# Reading the Interface Between a Minibinder and ChpT

The binder covers a patch of strands and adjoining loops on a histidine phosphotransferase ChpT C-terminal domain-containing protein from Acetobacteraceae. This surface mixes nonpolar side chains, charged groups and exposed backbone.

Target sequence: MPADEPTFEPHLARLVGLRLCHDLGGVAGTVGNALEMMDTAGDEAAALALEAATVLRKRLLLWRALLGGQGEATLGTLLGLVEGQLAGGRATADAKGLDPAHQVPEPMVPVLLTALVLGGEALPRGGAVRLAGDPGREMFVLPDGPRAAWPVPLLQVVAGRRLAAEPTGRDVLPLWLASVAAAAGVQLGLAMPAGMAAGPLMLTLPG

The starting minibinder, 77 residues long: SLTPAQHNFNLLAEFSKIPMKAQDKVNAYKAAGDEARAQAVIDEFEKQREIYRKKLRKYPMSDEAVQAVLDQKALVD

This is the structural model for those sequences.
């Protein structure tokens, strides 16, 4: 019998850890491959290694913030963390009309970052992850591009439904979003028009 | 032209700002003792809420979600 233990999901923690290892491992492998080329293409190998190491550091900072290690930050700082990292760089975060100096409260930071990363995953052909609202109170996130579609597990989580019997790697970020939103007291909502696969995701700090 | 999802996004962003501006005006007129102008702001805001209700329903969300958005932004007495 599973224990009636209240909060920890060892399977989600394992899935998050595996996702982190895969995200960082690929870039770390690129650094290693570049260094192996030093004997034959030294200057080019060094430049590639430096570029890959820069990407690795930036991805580490994003994961640290997504897992709750950033604390309160300006919107501009958070947009900088996701820059070049949405949909593998095929999507941009678009926050036109918002003040980048606006503070994002600590509880909203991991929620917003996870929602932005999910918005990038909703754009199989790239585009923009649009952001609007009031960073101190509520935000709206829209994946806007060709064939934009939220992952089905996100739709289920926002509707308050349990996922199918065994969560997979596809479920990691939707489950993580639900977890950090619940911990932060952030309400999740979707304003999806009927028959569409994507629409605004609403992140609301009750006030 | 805009997709329905883009319309909902723009309406949510636009509507979120209107109650705050209306509330500031009502509070200022009441503080100045001008109840007639305060009431005029309230009346105009209610007309705008009905216009936004109709726009939200054009790109359909559930009736409960539409009502929740409108109620969350009601003016405070």
């Amino acid at each position: 019998m599973p224990a009636d233990e209240p909060t920890f999901e060892p399977h989600l923690a394992r899935l998050v850890g595996l996702r982190l290892c895969h995200d960082l491992g690929g870039v770390a492998g690129t650094v290693g491959n570049a260094l192996e080329m030093m004997d034959t293409a030294g200057d080019e190998a060094a430049a590639l290694a430096l570029e890959a190491a820069t990407v690795l550091r930036k991805r580490l900072l994003l994961w640290r913030a997504l897992l709750g290690g950033q604390g309160e930050a300006t919107l501009g700082t958070l947009l900088g963390l996701v820059e070049g990292q949405l949909a593998g760089g095929r999507a941009t975060a678009d926050a036109k009309g918002l003040d980048p100096a606006h503070q994002v409260p600590e509880p909203m930071v991991p929620v917003l970052l996870t929602a932005l990363v999910l918005g990038g995953e909703a754009l199989p052909r790239g585009g923009a992850v649009r952001l609007a609202g009031d960073p101190g109170r509520e935000m709206f996130v829209l994946p806007d591009g060709p064939r934009a579609a939220w992952p089905v597990p996100l739709l289920q989580v926002v509707a308050g439904r349990r996922l199918a019997a065994e969560p997979t790697g596809r479920d990691v970020l939707p489950l993580w979003l639900a977890s950090v939103a619940a911990a932060a007291g952030v309400q999740l909502g979707l304003a999806m028009p009927a028959g569409m696969a994507a629409g605004p995701l609403m992140l609301t700090l009750p006030g | 032209s805009l997709t329905p999802a883009q319309h909902n996004f723009n309406l949510l962003a636009e509507f979120s700002k209107i109650p705050m501006k209306a509330q500031d005006k009502v509070n200022a007129y009441k503080a100045a003792g001008d109840e007639a102008r305060a009431q005029a702001v309230i009346d105009e805001f209610e007309k705008q809420r009905e216009i936004y209700r109709k726009k939200l329903r054009k790109y359909p969300m559930s009736d409960e979600a539409v009502q929740a958005v409108l109620d969350q932004k009601a003016l405070v007495d």

All structures here are modeled, and each verdict on binding is predicted from them rather than measured. Each round alters the baseline, the best design so far, and its substitutions carry forward only if the prediction improves. Substitutions always refer to the binder.

## The rim and the target's long loop

The binder's K73, in a loop near its C-terminus, forms a salt bridge with the target's E138. What does K73H do? Predicted binding is essentially unchanged, and lysine stays. Histidine hydrogen-bonds to the same glutamate, so one polar contact apparently stands in for another.

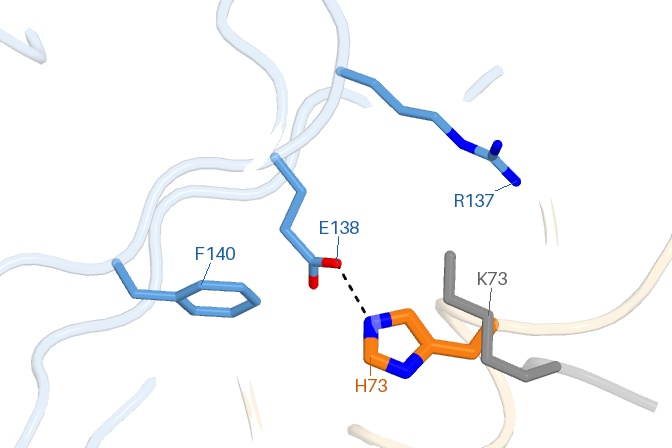
K73H near R137, E138 and F140, with the old side chain gray, the new one orange and target residues blue. Here and below, any dashes link polar atoms that lie close in one sampled model; only those that persist from model to model count as bonds in the text.

In helix 1, P4 rests against the target's loop residues P193 and M196, while Q72 in helix 3 only grazes the target's E138 and T204. How do P4W and Q72E fare together? The pair is expected to hurt. Neither new side chain can be placed reliably, so the contacts offer no explanation.

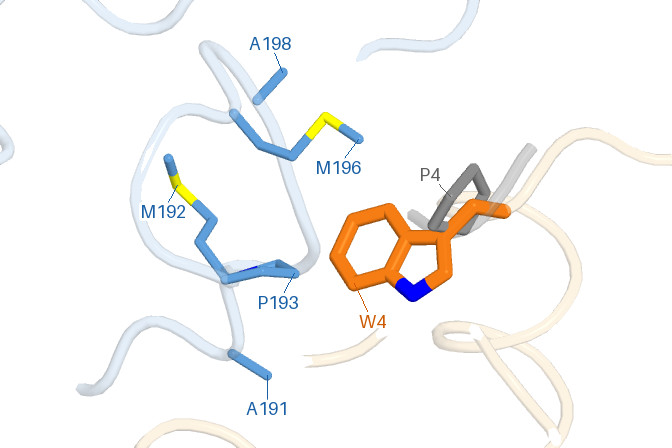
P4W beside the target's P193 and M196.

L12 in helix 1 lies against the target's F140, P200 and M202, and the binder's loop residue P60 shares a backbone hydrogen bond with the target's A194. What follows from L12M with P60M? Predicted binding is improved, and both enter the baseline.

M12 keeps leucine's partners, and both methionines reach the target's A191. The binder's Y59 now supplies the backbone bond to A194, its M61 shifts from A191 to A194, and its Q72 hydrogen-bonds to the target's T204. The loop may sit more snugly, though neither substitution can claim the gain alone.

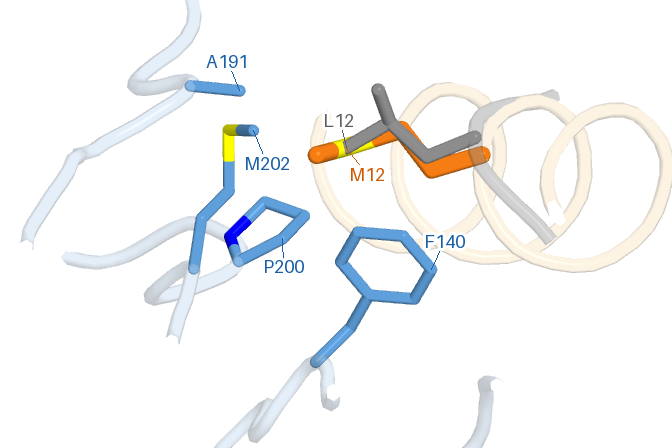
L12M among the target's F140, A191, P200 and M202.

Farther along helix 1, M20 touches the target's R137. Does M20H make a difference? The predicted effect is about neutral, so methionine remains. Histidine keeps the contact and adds a hydrogen bond to R137, perhaps worth little in competition with water.

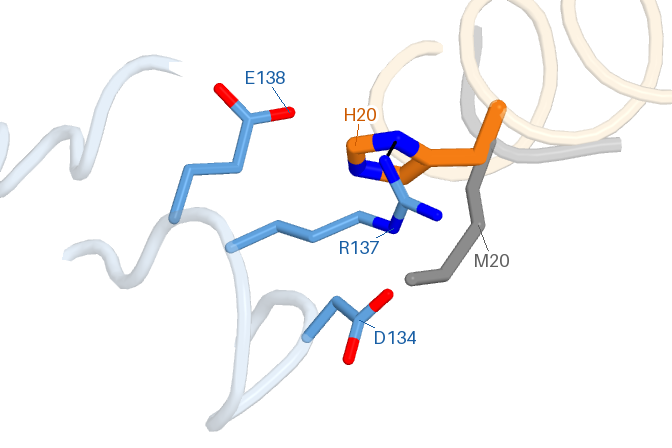
M20H near the target's D134, R137 and E138.

## The face of the strands

F9 in helix 1 nestles among the target's R130, L131, A132, F140, L142 and P200. What happens with F9D? The variant is expected to be a far weaker binder. Its placement is uncertain, but trading a large ring for a small charged group probably leaves this mostly nonpolar site unfilled.

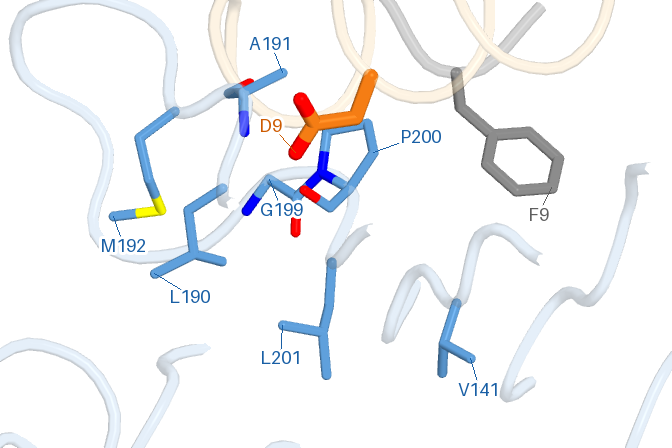
F9D laid onto the earlier design's pose, near the target's V141, A191 and P200.

And F9Y, at that same site? Predicted binding is reduced, though less severely. Tyrosine keeps the strand contacts and hydrogen-bonds to the backbone of the target's L131 and A132, but loses P200. Those bonds may not repay the cost of burying a hydroxyl.

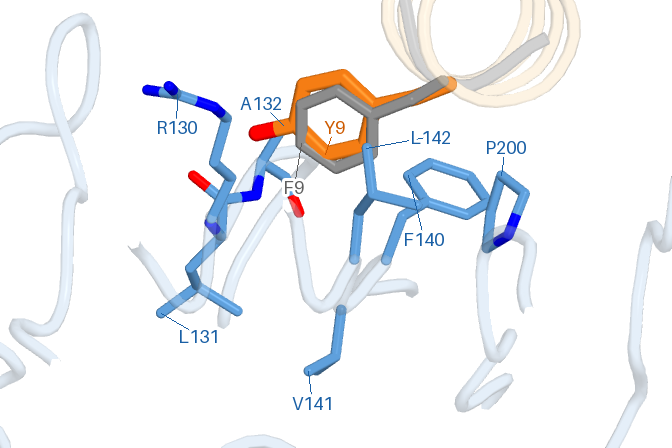
F9Y among the target's L131, A132, F140, L142 and P200.

S16 in helix 1 meets the target's F140, and the binder's M60 meets the target's A191. Where do S16Y and M60V lead? Their predicted effect is negative. Tyrosine adds the target's G133 and D134, and valine still touches A191, but the binder's N8 loses its hydrogen bond to the A191 backbone. The helix may have shifted, through either substitution or both.

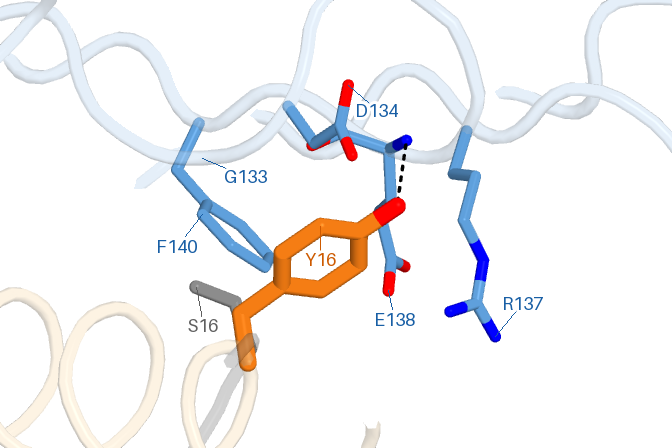
S16Y beside the target's G133, D134 and F140.

Q6, early in helix 1, hydrogen-bonds to the target's D144. How does Q6Y compare? It is expected to hurt. The ring lies against the target's R130 and L142 instead, and the binder's N8 again loses its bond. The added packing seems a poor trade for these polar contacts.

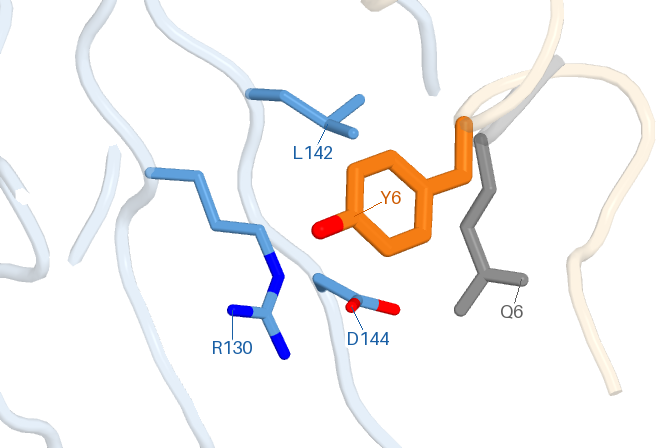
Q6Y with the target's R130, L142 and D144.

The baseline's Q72 touches the target's M202 and hydrogen-bonds to T204. What does Q72E do alone? Predicted binding is reduced. Glutamate bonds to the target's Q187 instead, while the binder's Y59, M60 and M61 lose their contacts with A194 and A191. A change of partner in helix 3 appears to unsettle the preceding loop.

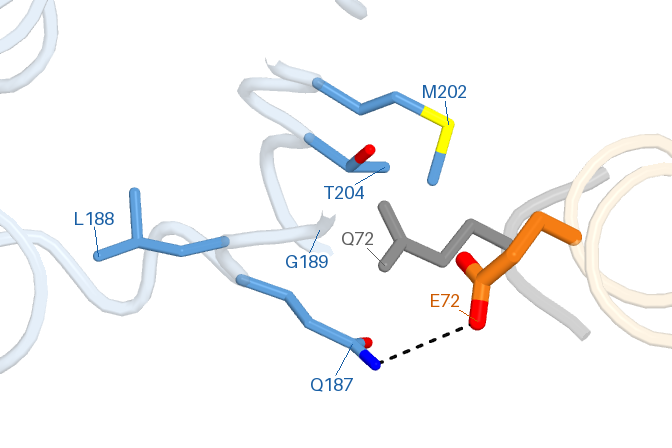
Q72E near the target's Q187, M202 and T204.

## Along helix 1 and across to helix 3

The binder's A5 sits against the target's P193 and M196, one turn from where F9 covers the target's F140 and L142. What comes of A5V with F9G? The predicted effect is strongly negative. No dependable bound arrangement emerges. Losing the ring is a plausible cause, but valine may also contribute.

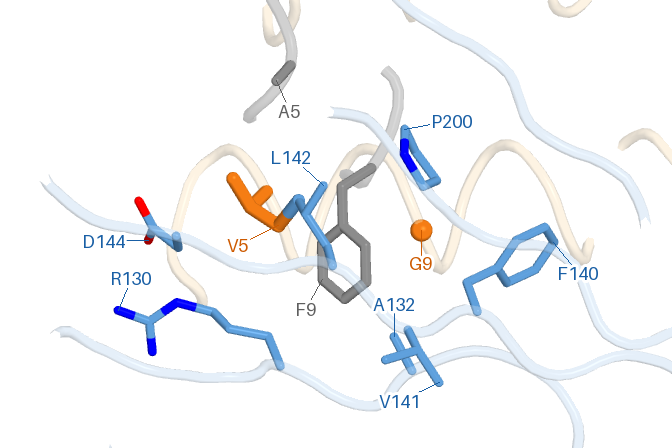
F9G and A5V, with the target's R130, F140, L142 and P200.

M12 contacts the target's F140, A191, P200 and M202, and M20 contacts its R137. What if M12L restores leucine alongside M20H? This design is expected to be a stronger binder and becomes the baseline.

Leucine gives up only A191, histidine hydrogen-bonds to R137, and the binder's S16 gains contact with the target's E138. Since M20H alone is about neutral, leucine seems the better fit at position 12, at least with histidine present.

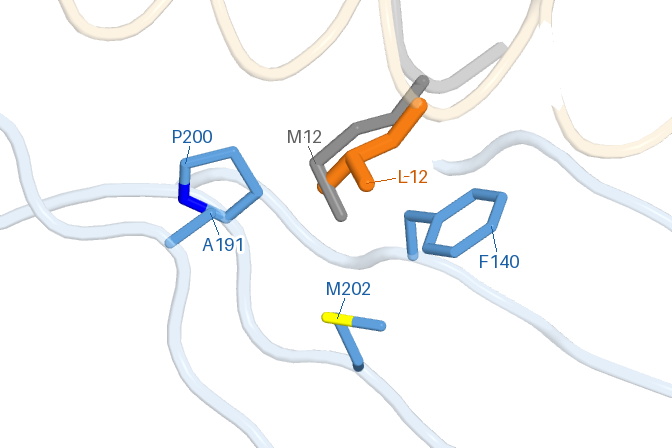
M12L among the target's F140, A191, P200 and M202.

What about A5V alone, where alanine meets the target's P193 and M196? Predicted binding is sharply reduced. Valine keeps both partners and adds the target's L142, yet the binder's P4 loses P193 and M196, and its S16 loses E138. A branched side chain probably wedges the helix away from the target's loop.

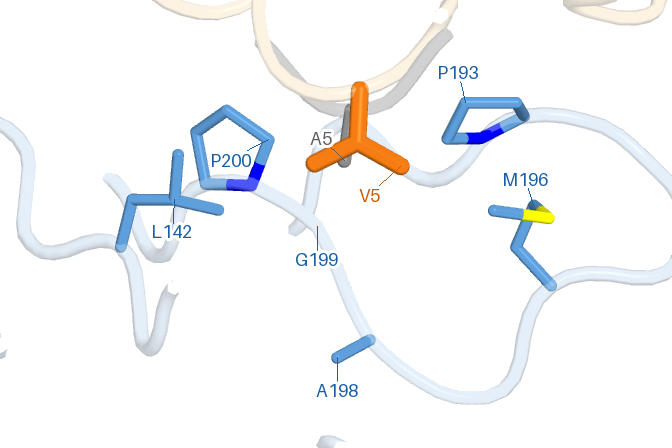
A5V beside the target's L142, P193 and M196.

In helix 3, V69 spans the target's A191 and M202. How is V69L received? It is expected to hurt. Leucine retains only M202, the binder's Q72 loses M202 and its bond to T204, and S16 loses the target's E138. The longer side chain may push helix 3 out of position.

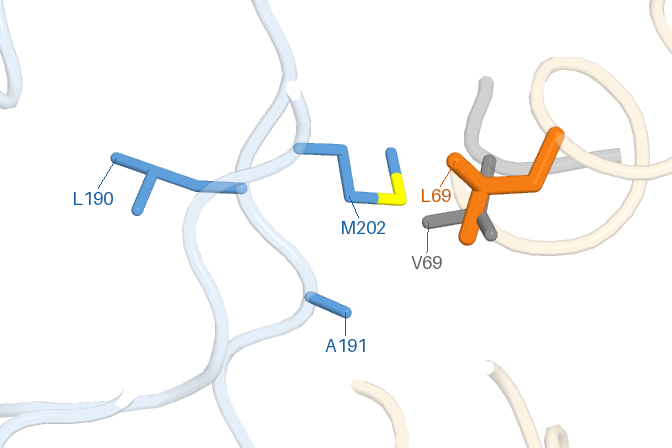
V69L near the target's L190, A191 and M202.

H20 now leans on the target's R137 and hydrogen-bonds to it. What does H20T bring? The predicted effect is negative. Threonine scarcely reaches the target's D134 and R137, and the binder's Q72 loses M202, although its M61 gains packing and a backbone bond with the target's M192. Reach likely matters here, since both methionine and histidine make proper contact with R137.

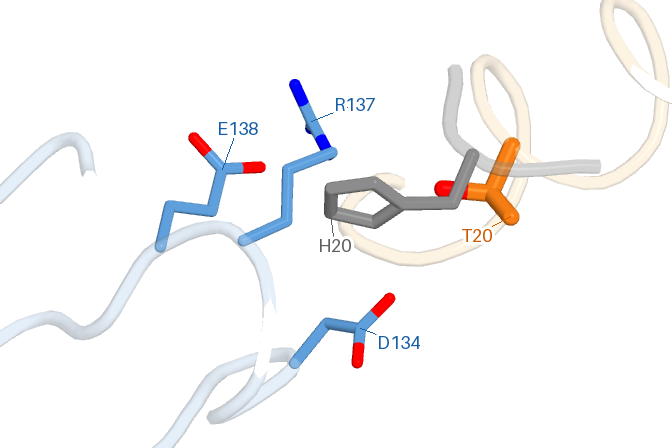
H20T near the target's D134, R137 and E138.

With A5 against the target's P193 and M196, and H20 against its R137, how do A5T and H20M fare? A much weaker binder is expected. The model cannot settle on a placement. Threonine branches like valine, which suggests crowding at position 5, though this round does not separate the substitutions.

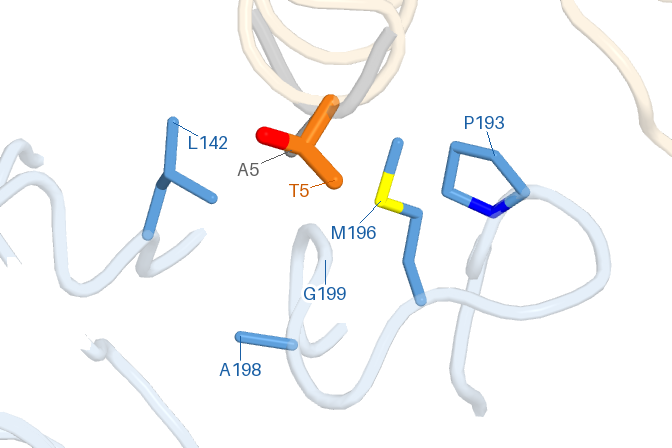
A5T beside the target's L142, P193 and M196.

## The binder's loop and the polar contacts

The binder's loop residue M61 touches the target's A194. What is the effect of M61P? It is expected to help, and proline joins the baseline. The partner is still A194, so the contacts do not explain the gain. Proline's restricted backbone may hold the loop in a suitable shape.

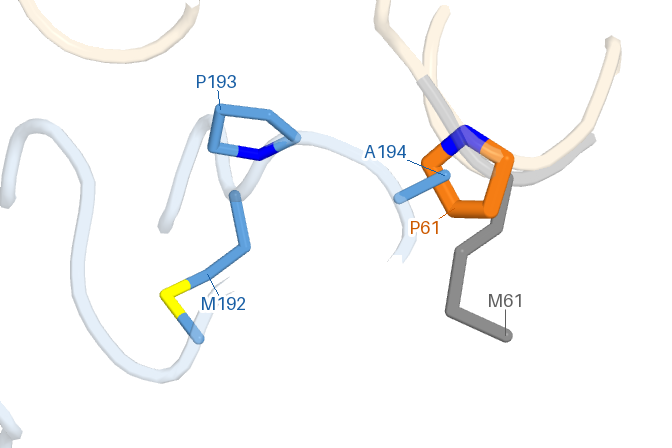
M61P beside the target's M192, P193 and A194.

N8 in helix 1 hydrogen-bonds to the target's A191 backbone and touches P200. How does N8L compare? Predicted binding is about unchanged, and asparagine stays. Leucine lies against the target's A191, P193 and P200, while the binder's A5 loses P193 and its D24 loses a salt bridge to R137. Nonpolar contact may roughly offset what is lost.

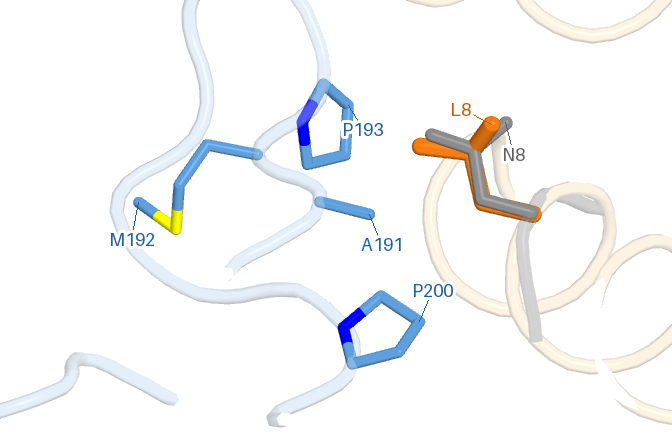
N8L among the target's A191, P193 and P200.

P19, within helix 1, only brushes the target's E138. What happens with P19R? Predicted binding is improved, and arginine is kept. It forms a salt bridge with E138, which also gains a hydrogen bond from the binder's S16 and contact from H20. The binder's Q72 trades packing against the target's Q187 and M202 for a bond to the L188 backbone. Charge pairing probably contributes, and removing a proline may also steady the helix.

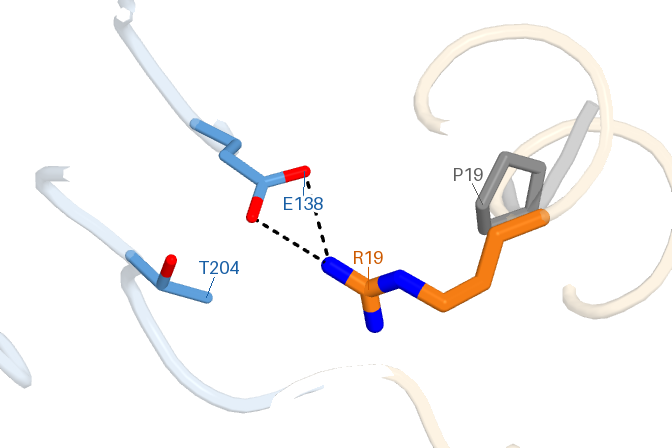
P19R with the target's E138 and T204.

## The whole interface

The best design overall differs from the start by P19R, M20H, P60M and M61P. It is expected to be a far stronger binder, and its interface is modeled with confidence.

Its sequence: SLTPAQHNFNLLAEFSKIRHKAQDKVNAYKAAGDEARAQAVIDEFEKQREIYRKKLRKYMPSDEAVQAVLDQKALVD

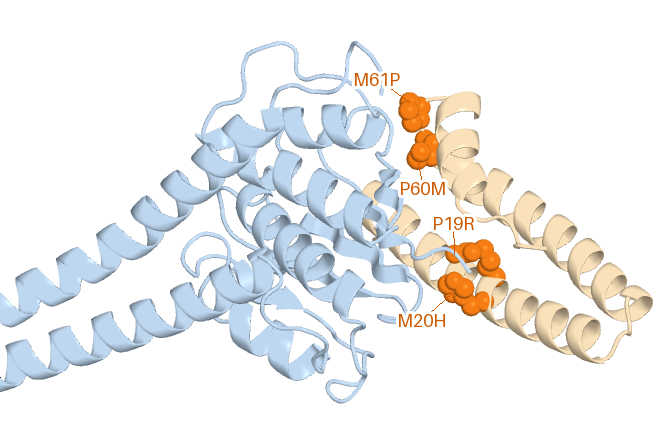
The final complex, with the target pale blue, the binder pale orange and side chains that differ from the start as orange spheres.

What, then, does this target want? The predictions favor a close-fitting nonpolar face on helix 1: a small alanine at position 5 against the target's M196, phenylalanine at 9 over its F140 and L142, and leucine at 12 by its P200 and M202. They also favor a compact valine at 69 and proline at 61, with the neighboring M60 resting on the target's A191.

Around that core, they favor polar side chains that reach their partners: glutamine at 6 for the target's D144, arginine at 19 for its E138, histidine at 20 for its R137, and neutral glutamine at 72. Position 8 tolerates leucine, and 73 tolerates histidine. The predictions argue against branching at 5, a charge or hydroxyl at 9, tyrosine at 6, a short side chain at 20, extra length at 69 and an acid at 72.